The target is a bacterial HTH hxlR-type domain-containing protein.

Target sequence: MRKQVVAATQVCPVEVAVAVLGGAWKLTVVKQLLGGRRRFGELGRLVGPVNPRVLTRQLRELEADGIVERTVYAEVPPRVEYSLTPLGSTLEPAVRWLDEWGAGYSREVSDEPG

Starting minibinder sequence: SDDEDEEDAGMSPVDKLDNSRTKMLHYLLTIYQEELENGDGSAAKKAAKKPMKKLMKREKKLMKKVKAEAAAAAQ

All complexes described here are computed models, and the binding outcomes are predicted from them rather than measured.

The first round, R21T/L25V, is predicted to be tolerated. In the binder's second helix, Arg21 hydrogen bonds to the backbone of target Ala24, whereas threonine only rests against Gly23 and Ala24. Binder Leu25 meets target Leu21 and Leu98, and the shorter valine meets Gly22 and Leu27 instead. New salt bridges from binder Asp15 and Asp18 to target Arg57 may offset the losses. The starting design remains the running best.

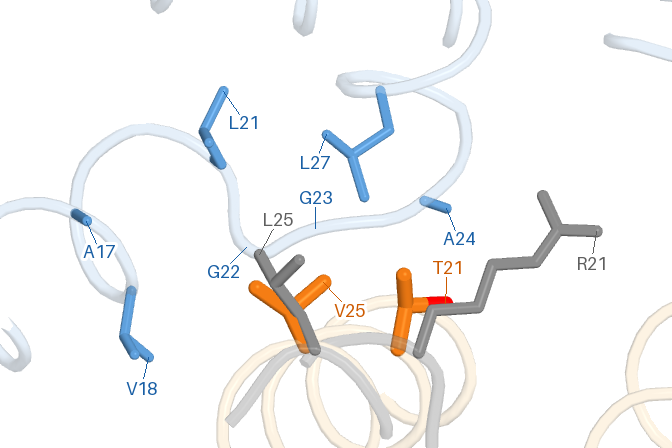
R21T/L25V, with old side chains in gray, new ones in orange, and target residues including Leu21, Gly22, Ala24 and Leu27 in blue. The close-ups each come from a single predicted structure, whose polar contacts are dashed; the description keeps to bonds found in a majority of the models.

With R21H/Y32M, predicted affinity is lower. The binder gives up both the arginine that bonds to target Ala24 and the aromatic ring that lies against target Ala94 and Trp97. The variant cannot be placed reliably, so its own contacts are unknown.

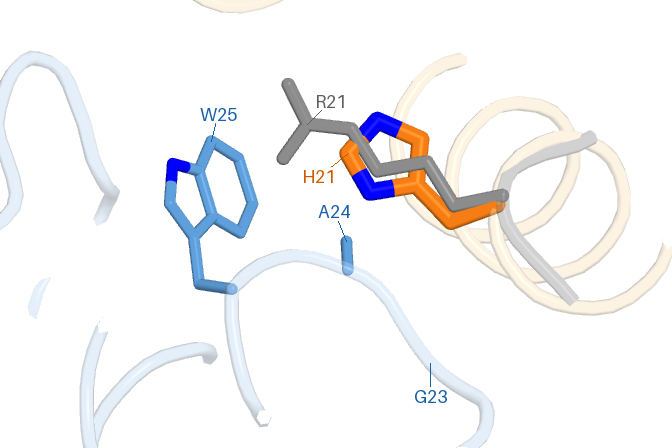
R21H beside target Gly23, Ala24 and Trp25.

L25A/L29R is predicted to be severely damaging. The two binder leucines cover a nonpolar patch formed by target Ala17, Leu21 and Leu98. No dependable complex emerges, but shrinking one side chain and charging the other plausibly suits this patch poorly.

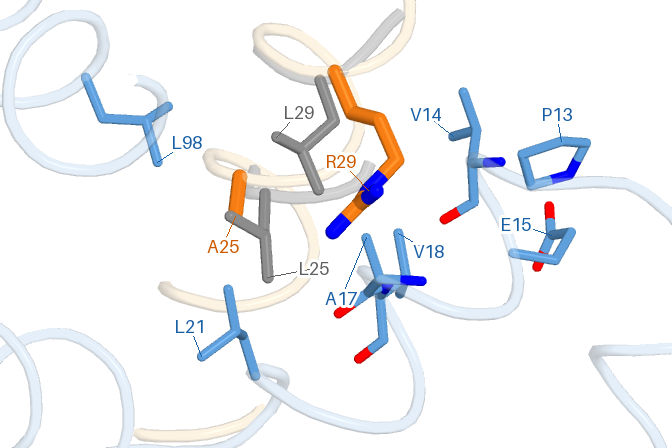
L25A/L29R laid onto the earlier design's pose, with target Ala17, Val18, Leu21 and Leu98.

Predicted affinity is lower for L29Y/K49N, whose binding mode is uncertain. Binder Lys49 has no stable target partner to lose, while Leu29 sits against target Ala17. Crowding by the larger tyrosine is therefore the likelier cause, although neither mutation is isolated.

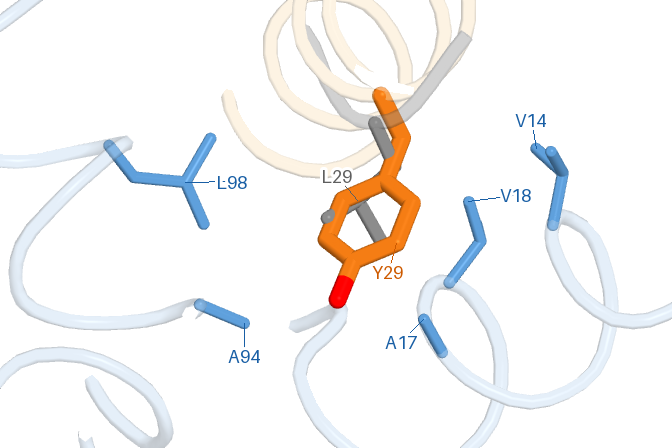
L29Y among target Val14, Ala17, Val18, Ala94 and Leu98.

The pair E35T/V66D is predicted to be damaging. Binder Glu35 lies against target Trp97 and hydrogen bonds to it, and Val66, in the third helix, grazes target Trp25 and Pro49. Threonine may be too short to reach the indole, and aspartate may suit nonpolar neighbors poorly, but the model is too uncertain to show either.

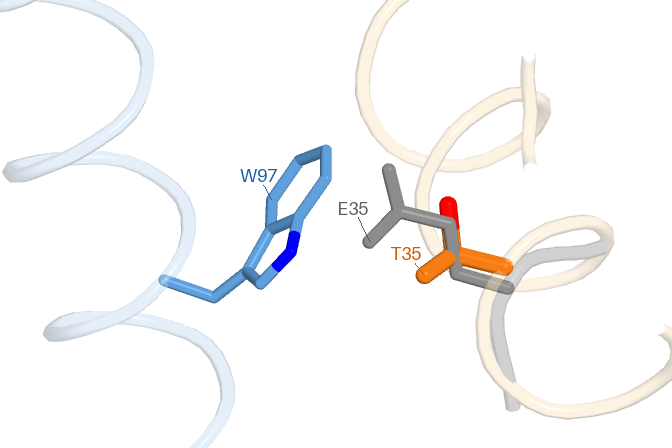
E35T next to target Trp97.

R21Q/K65A leaves predicted affinity about unchanged and is not carried forward. Binder Gln21 loses the hydrogen bond to target Ala24 and only brushes that loop, while position 65 has no lasting contact either way. The salt bridges from binder Asp15 and Asp18 to target Arg57 appear again and may compensate.

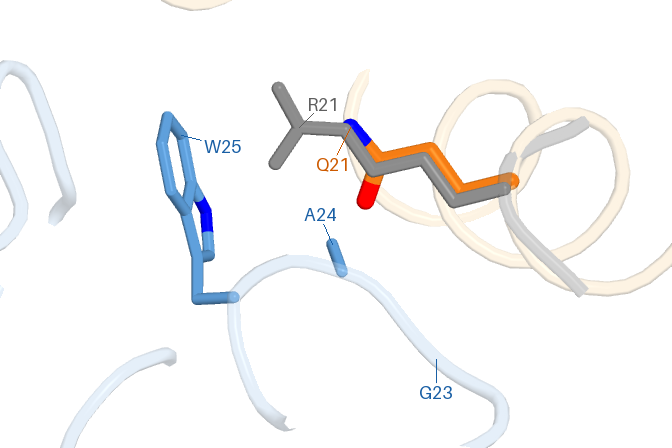
R21Q near target Gly23, Ala24 and Trp25.

For L17V/E35K, predicted affinity is lower. Binder Leu17 ordinarily rests on target Ala24 and Trp25, and valine has less reach. Unlike binder Glu35, lysine cannot accept a hydrogen bond from target Trp97. Either could matter, and no reliable pose is available to distinguish them.

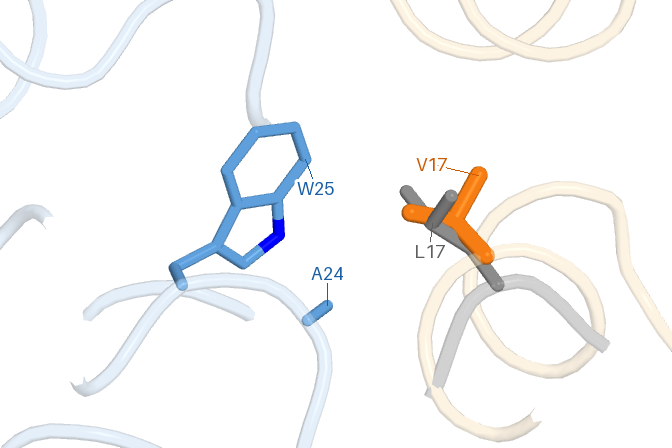
L17V beside target Ala24 and Trp25.

L29P/E35L gives a much lower predicted affinity and no trustworthy complex. Proline replaces the leucine facing target Ala17 and probably distorts the binder's second helix, since it lacks a backbone amide hydrogen. Binder Leu35, meanwhile, cannot reproduce the hydrogen bond to target Trp97.

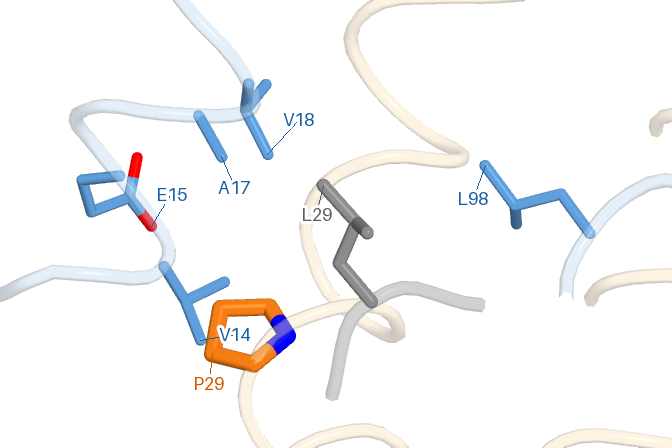
L29P laid onto the earlier design's pose, with target Val14, Ala17, Val18 and Leu98.

D18S/Q33A is predicted to be advantageous and becomes the running best. Binder Ser18 stays against target Gly23 and Ala24, without the aspartate's hydrogen bond to the Ala24 backbone, and Ala33 retains little of the glutamine's contact with target Val14. The contacts do not explain the gain, although a small neutral residue may sit more easily against the loop than a charged one.

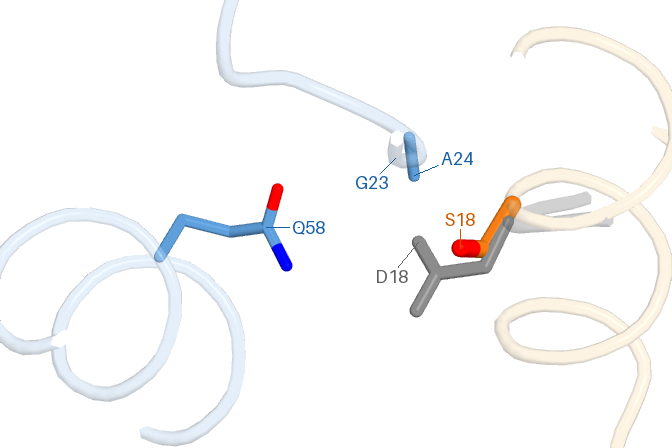
D18S with target Gly23, Ala24 and Gln58.

On this background, Y32W/K67L is predicted to be damaging. Binder Trp32 keeps the tyrosine's target partners, Ala94 and Trp97, and adds Pro93, while position 67 still meets target Pro49. Elsewhere, however, binder Leu29 loses target Val18 and binder Met63 loses target Pro49, suggesting that the pair shifts how the helices sit.

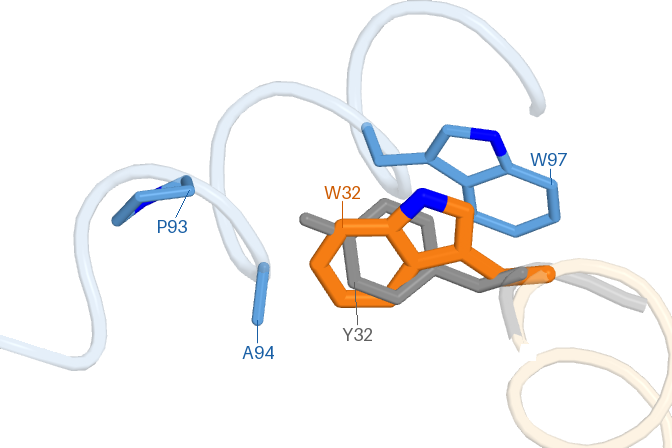
Y32W against target Pro93, Ala94 and Trp97.

Predicted affinity is higher with K67A/A70V, and both mutations join the running best. Binder Ala67 preserves the lysine's contact with target Pro49, and Val70 reaches target Val50 as well as the Pro49 that alanine already touched. Broader nonpolar coverage of this loop may be responsible, though removing the lysine could also contribute.

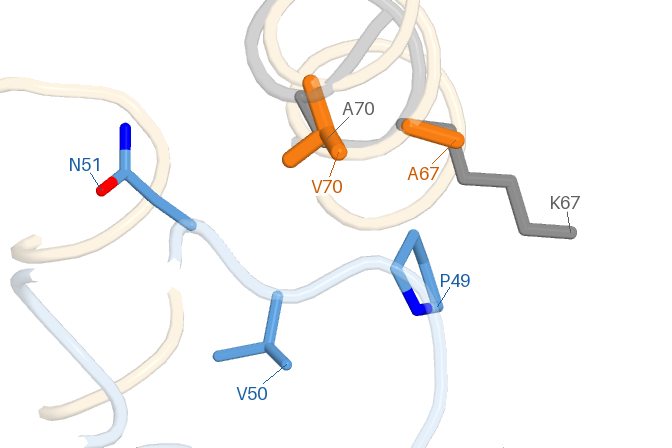
K67A/A70V alongside target Pro49, Val50 and Asn51.

T22Y/I31R is predicted to be strongly damaging. Binder Thr22 fits against target Gly22 and hydrogen bonds to the Gly23 backbone, a close approach that probably leaves little room for tyrosine. Arginine also puts a charge where binder Ile31 meets target Trp97. The variant's placement is unresolved, so both explanations are tentative.

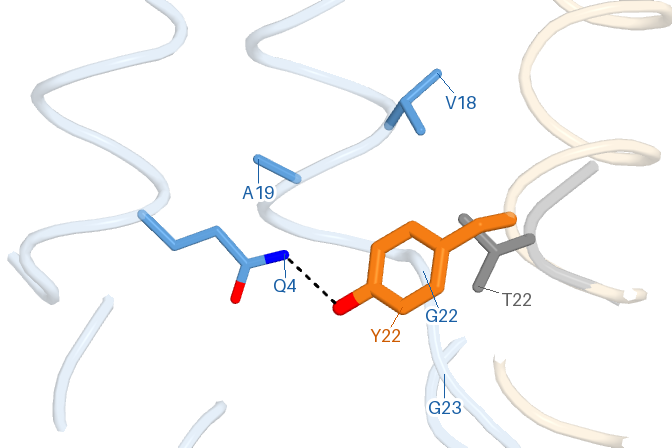
T22Y near target Val18, Ala19, Gly22 and Gly23.

S20T/L28G is predicted to be advantageous and is carried forward. Binder position 20 has no persistent target contact before or after. Binder Leu28 presses on target Leu98 and Trp101, whereas glycine only skims these and Trp97, and binder Met56 gains contact with target Ser106. Removing bulk may let the helices settle differently, but the gain cannot be assigned to either mutation alone.

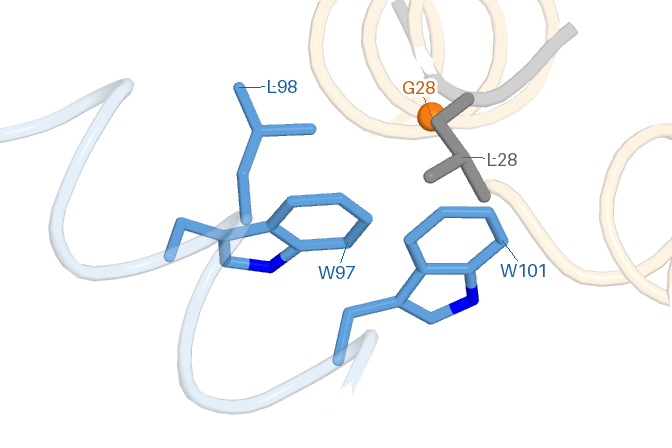
L28G facing target Trp97, Leu98 and Trp101.

The next round, K49H/M56Q, is predicted to be tolerated, and the running best stands. Binder Gln56 keeps the methionine's contacts with target Tyr105 and Ser106 and adds a hydrogen bond to the serine. Binder His49 and Lys53 also gain backbone hydrogen bonds to target Tyr105. These bonds may merely repay the cost of removing water from polar groups.

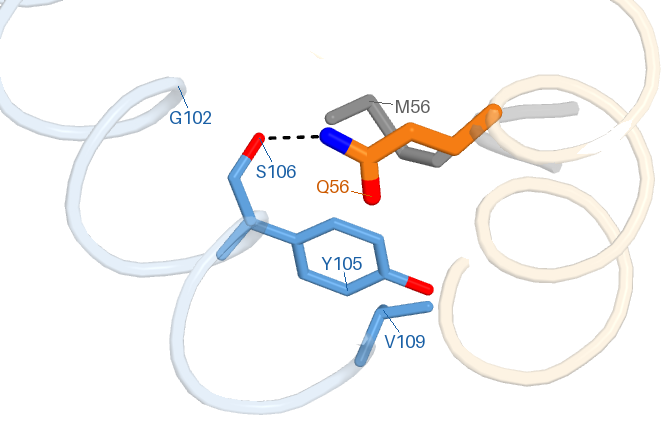
M56Q with target Gly102, Tyr105, Ser106 and Val109.

L17Y/V70N lowers predicted affinity. Binder Tyr17 touches target Trp25 in addition to Ala24, and Asn70 keeps the valine's partners while adding target Asn51 and a hydrogen bond to the Pro49 backbone. These added contacts do not account for the decline.

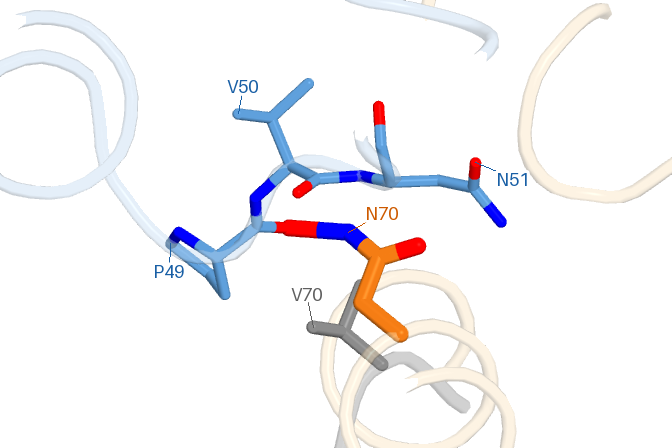
V70N beside target Pro49, Val50 and Asn51.

Y32Q/K49L is predicted to be damaging. Binder Leu49 lies against target Tyr105 and makes a backbone hydrogen bond to it, where lysine scarcely made contact. Binder Gln32 still meets target Ala94 and Trp97, but a flexible amide is probably a poorer partner for the indole than the tyrosine ring.

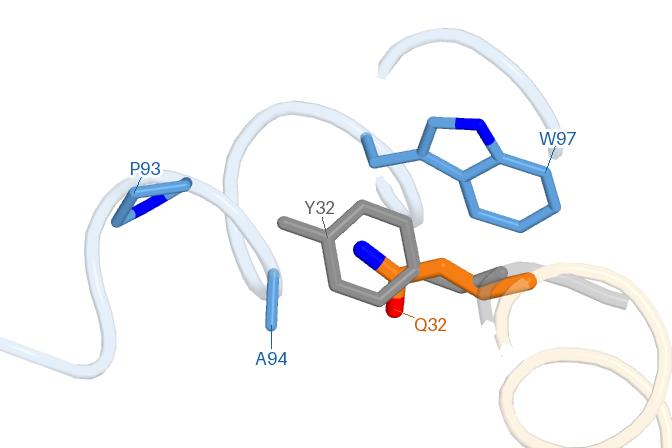
Y32Q near target Pro93, Ala94 and Trp97.

With L17Q/L29I, predicted affinity is lower. Binder Gln17 only grazes target Ala24 and Trp25, giving up the leucine's firmer contact with Ala24. Binder Ile29 retains target Ala17, Val18 and Leu98 and adds Val14. Looser packing at the loop, or a less suitable β-branched shape within the helix, could outweigh that addition.

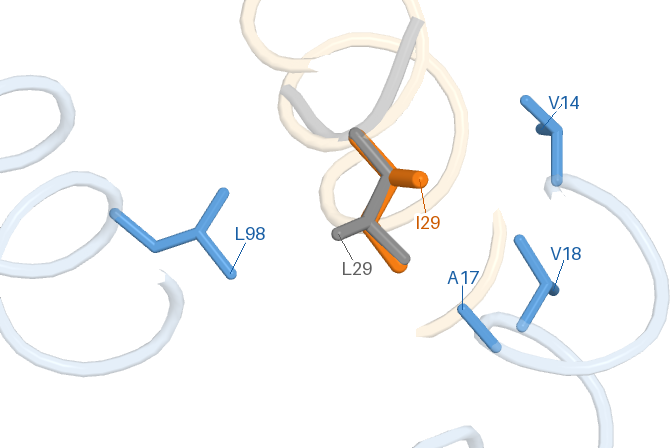
L29I among target Val14, Ala17, Val18 and Leu98.

Y32V/V66I is predicted to be highly damaging. Binder Val32 keeps target Trp97 but loses Ala94, and binder Glu35 loses both its packing and its hydrogen bond with Trp97. Binder position 66 is marginal before and after, so the missing aromatic ring is the more likely cause.

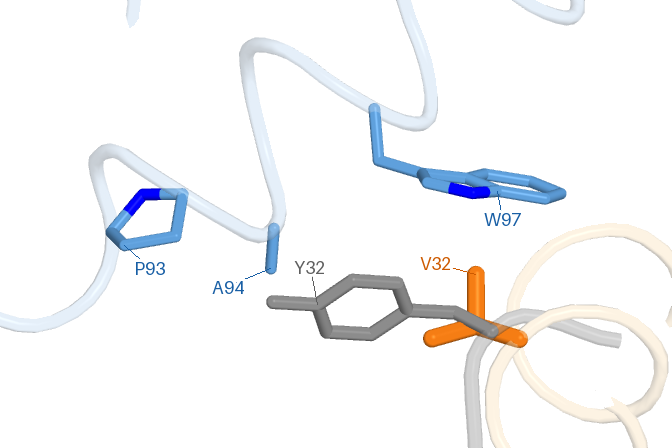
Y32V with target Pro93, Ala94 and Trp97.

Predicted affinity is far lower for T22D/H26V. Binder Asp22 keeps the hydrogen bond to the backbone of target Gly23 but no longer rests on Gly22. Binder Val26 loses the histidine's hydrogen bond to target Glu15 and most of its contact with Val18. Weakening neighboring helical turns together may explain the size of the drop.

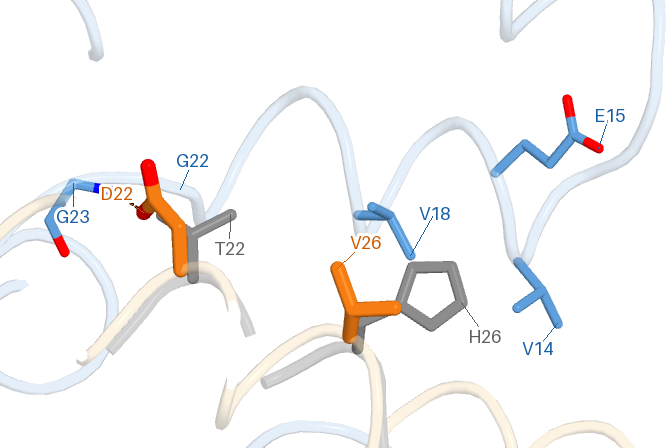
T22D/H26V beside target Glu15, Val18, Gly22 and Gly23.

The best design overall carries D18S/S20T/L28G/Q33A/K67A/A70V. Its predicted affinity is much higher than that of the starting design, and its interface is modeled with confidence.

Final sequence: SDDEDEEDAGMSPVDKLSNTRTKMLHYGLTIYAEELENGDGSAAKKAAKKPMKKLMKREKKLMKKVAAEVAAAAQ

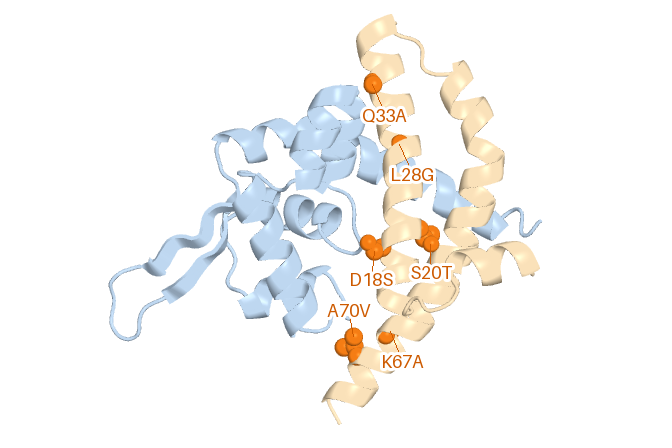
The whole final complex, with the target in pale blue, the binder in pale orange, and side chains that differ from the start as orange spheres.

Against this target, the predictions favor a binder whose second helix combines nonpolar packing with a few well-placed hydrogen bonds. Binder Leu25 and Leu29 cover target Ala17, Val18, Leu21 and Leu98, while binder Ile31, Tyr32 and Glu35 offer target Trp97 an aliphatic surface, an aromatic ring and a hydrogen bond acceptor. Binder Leu17 and the small Ser18 and Thr22 fit the target's Gly22 to Ala24 loop, and binder His26 bonds to target Glu15. Binder position 21 is more permissive, and small residues are accommodated at 28 and 33. On the third helix, binder Met52 and Met56 meet target Tyr105, and the nonpolar Met63, Ala67 and Val70 gather around target Pro49.

The predictions disfavor variants that replace binder Leu17, Thr22, Leu29, Tyr32 or Glu35. The largest losses accompany bulk or charge at 22, arginine or proline at 29, and valine at 32, although each is seen only alongside a second mutation. Added contacts and hydrogen bonds do not by themselves raise predicted affinity, and the favored designs keep these central side chains while adjusting the size of those around them.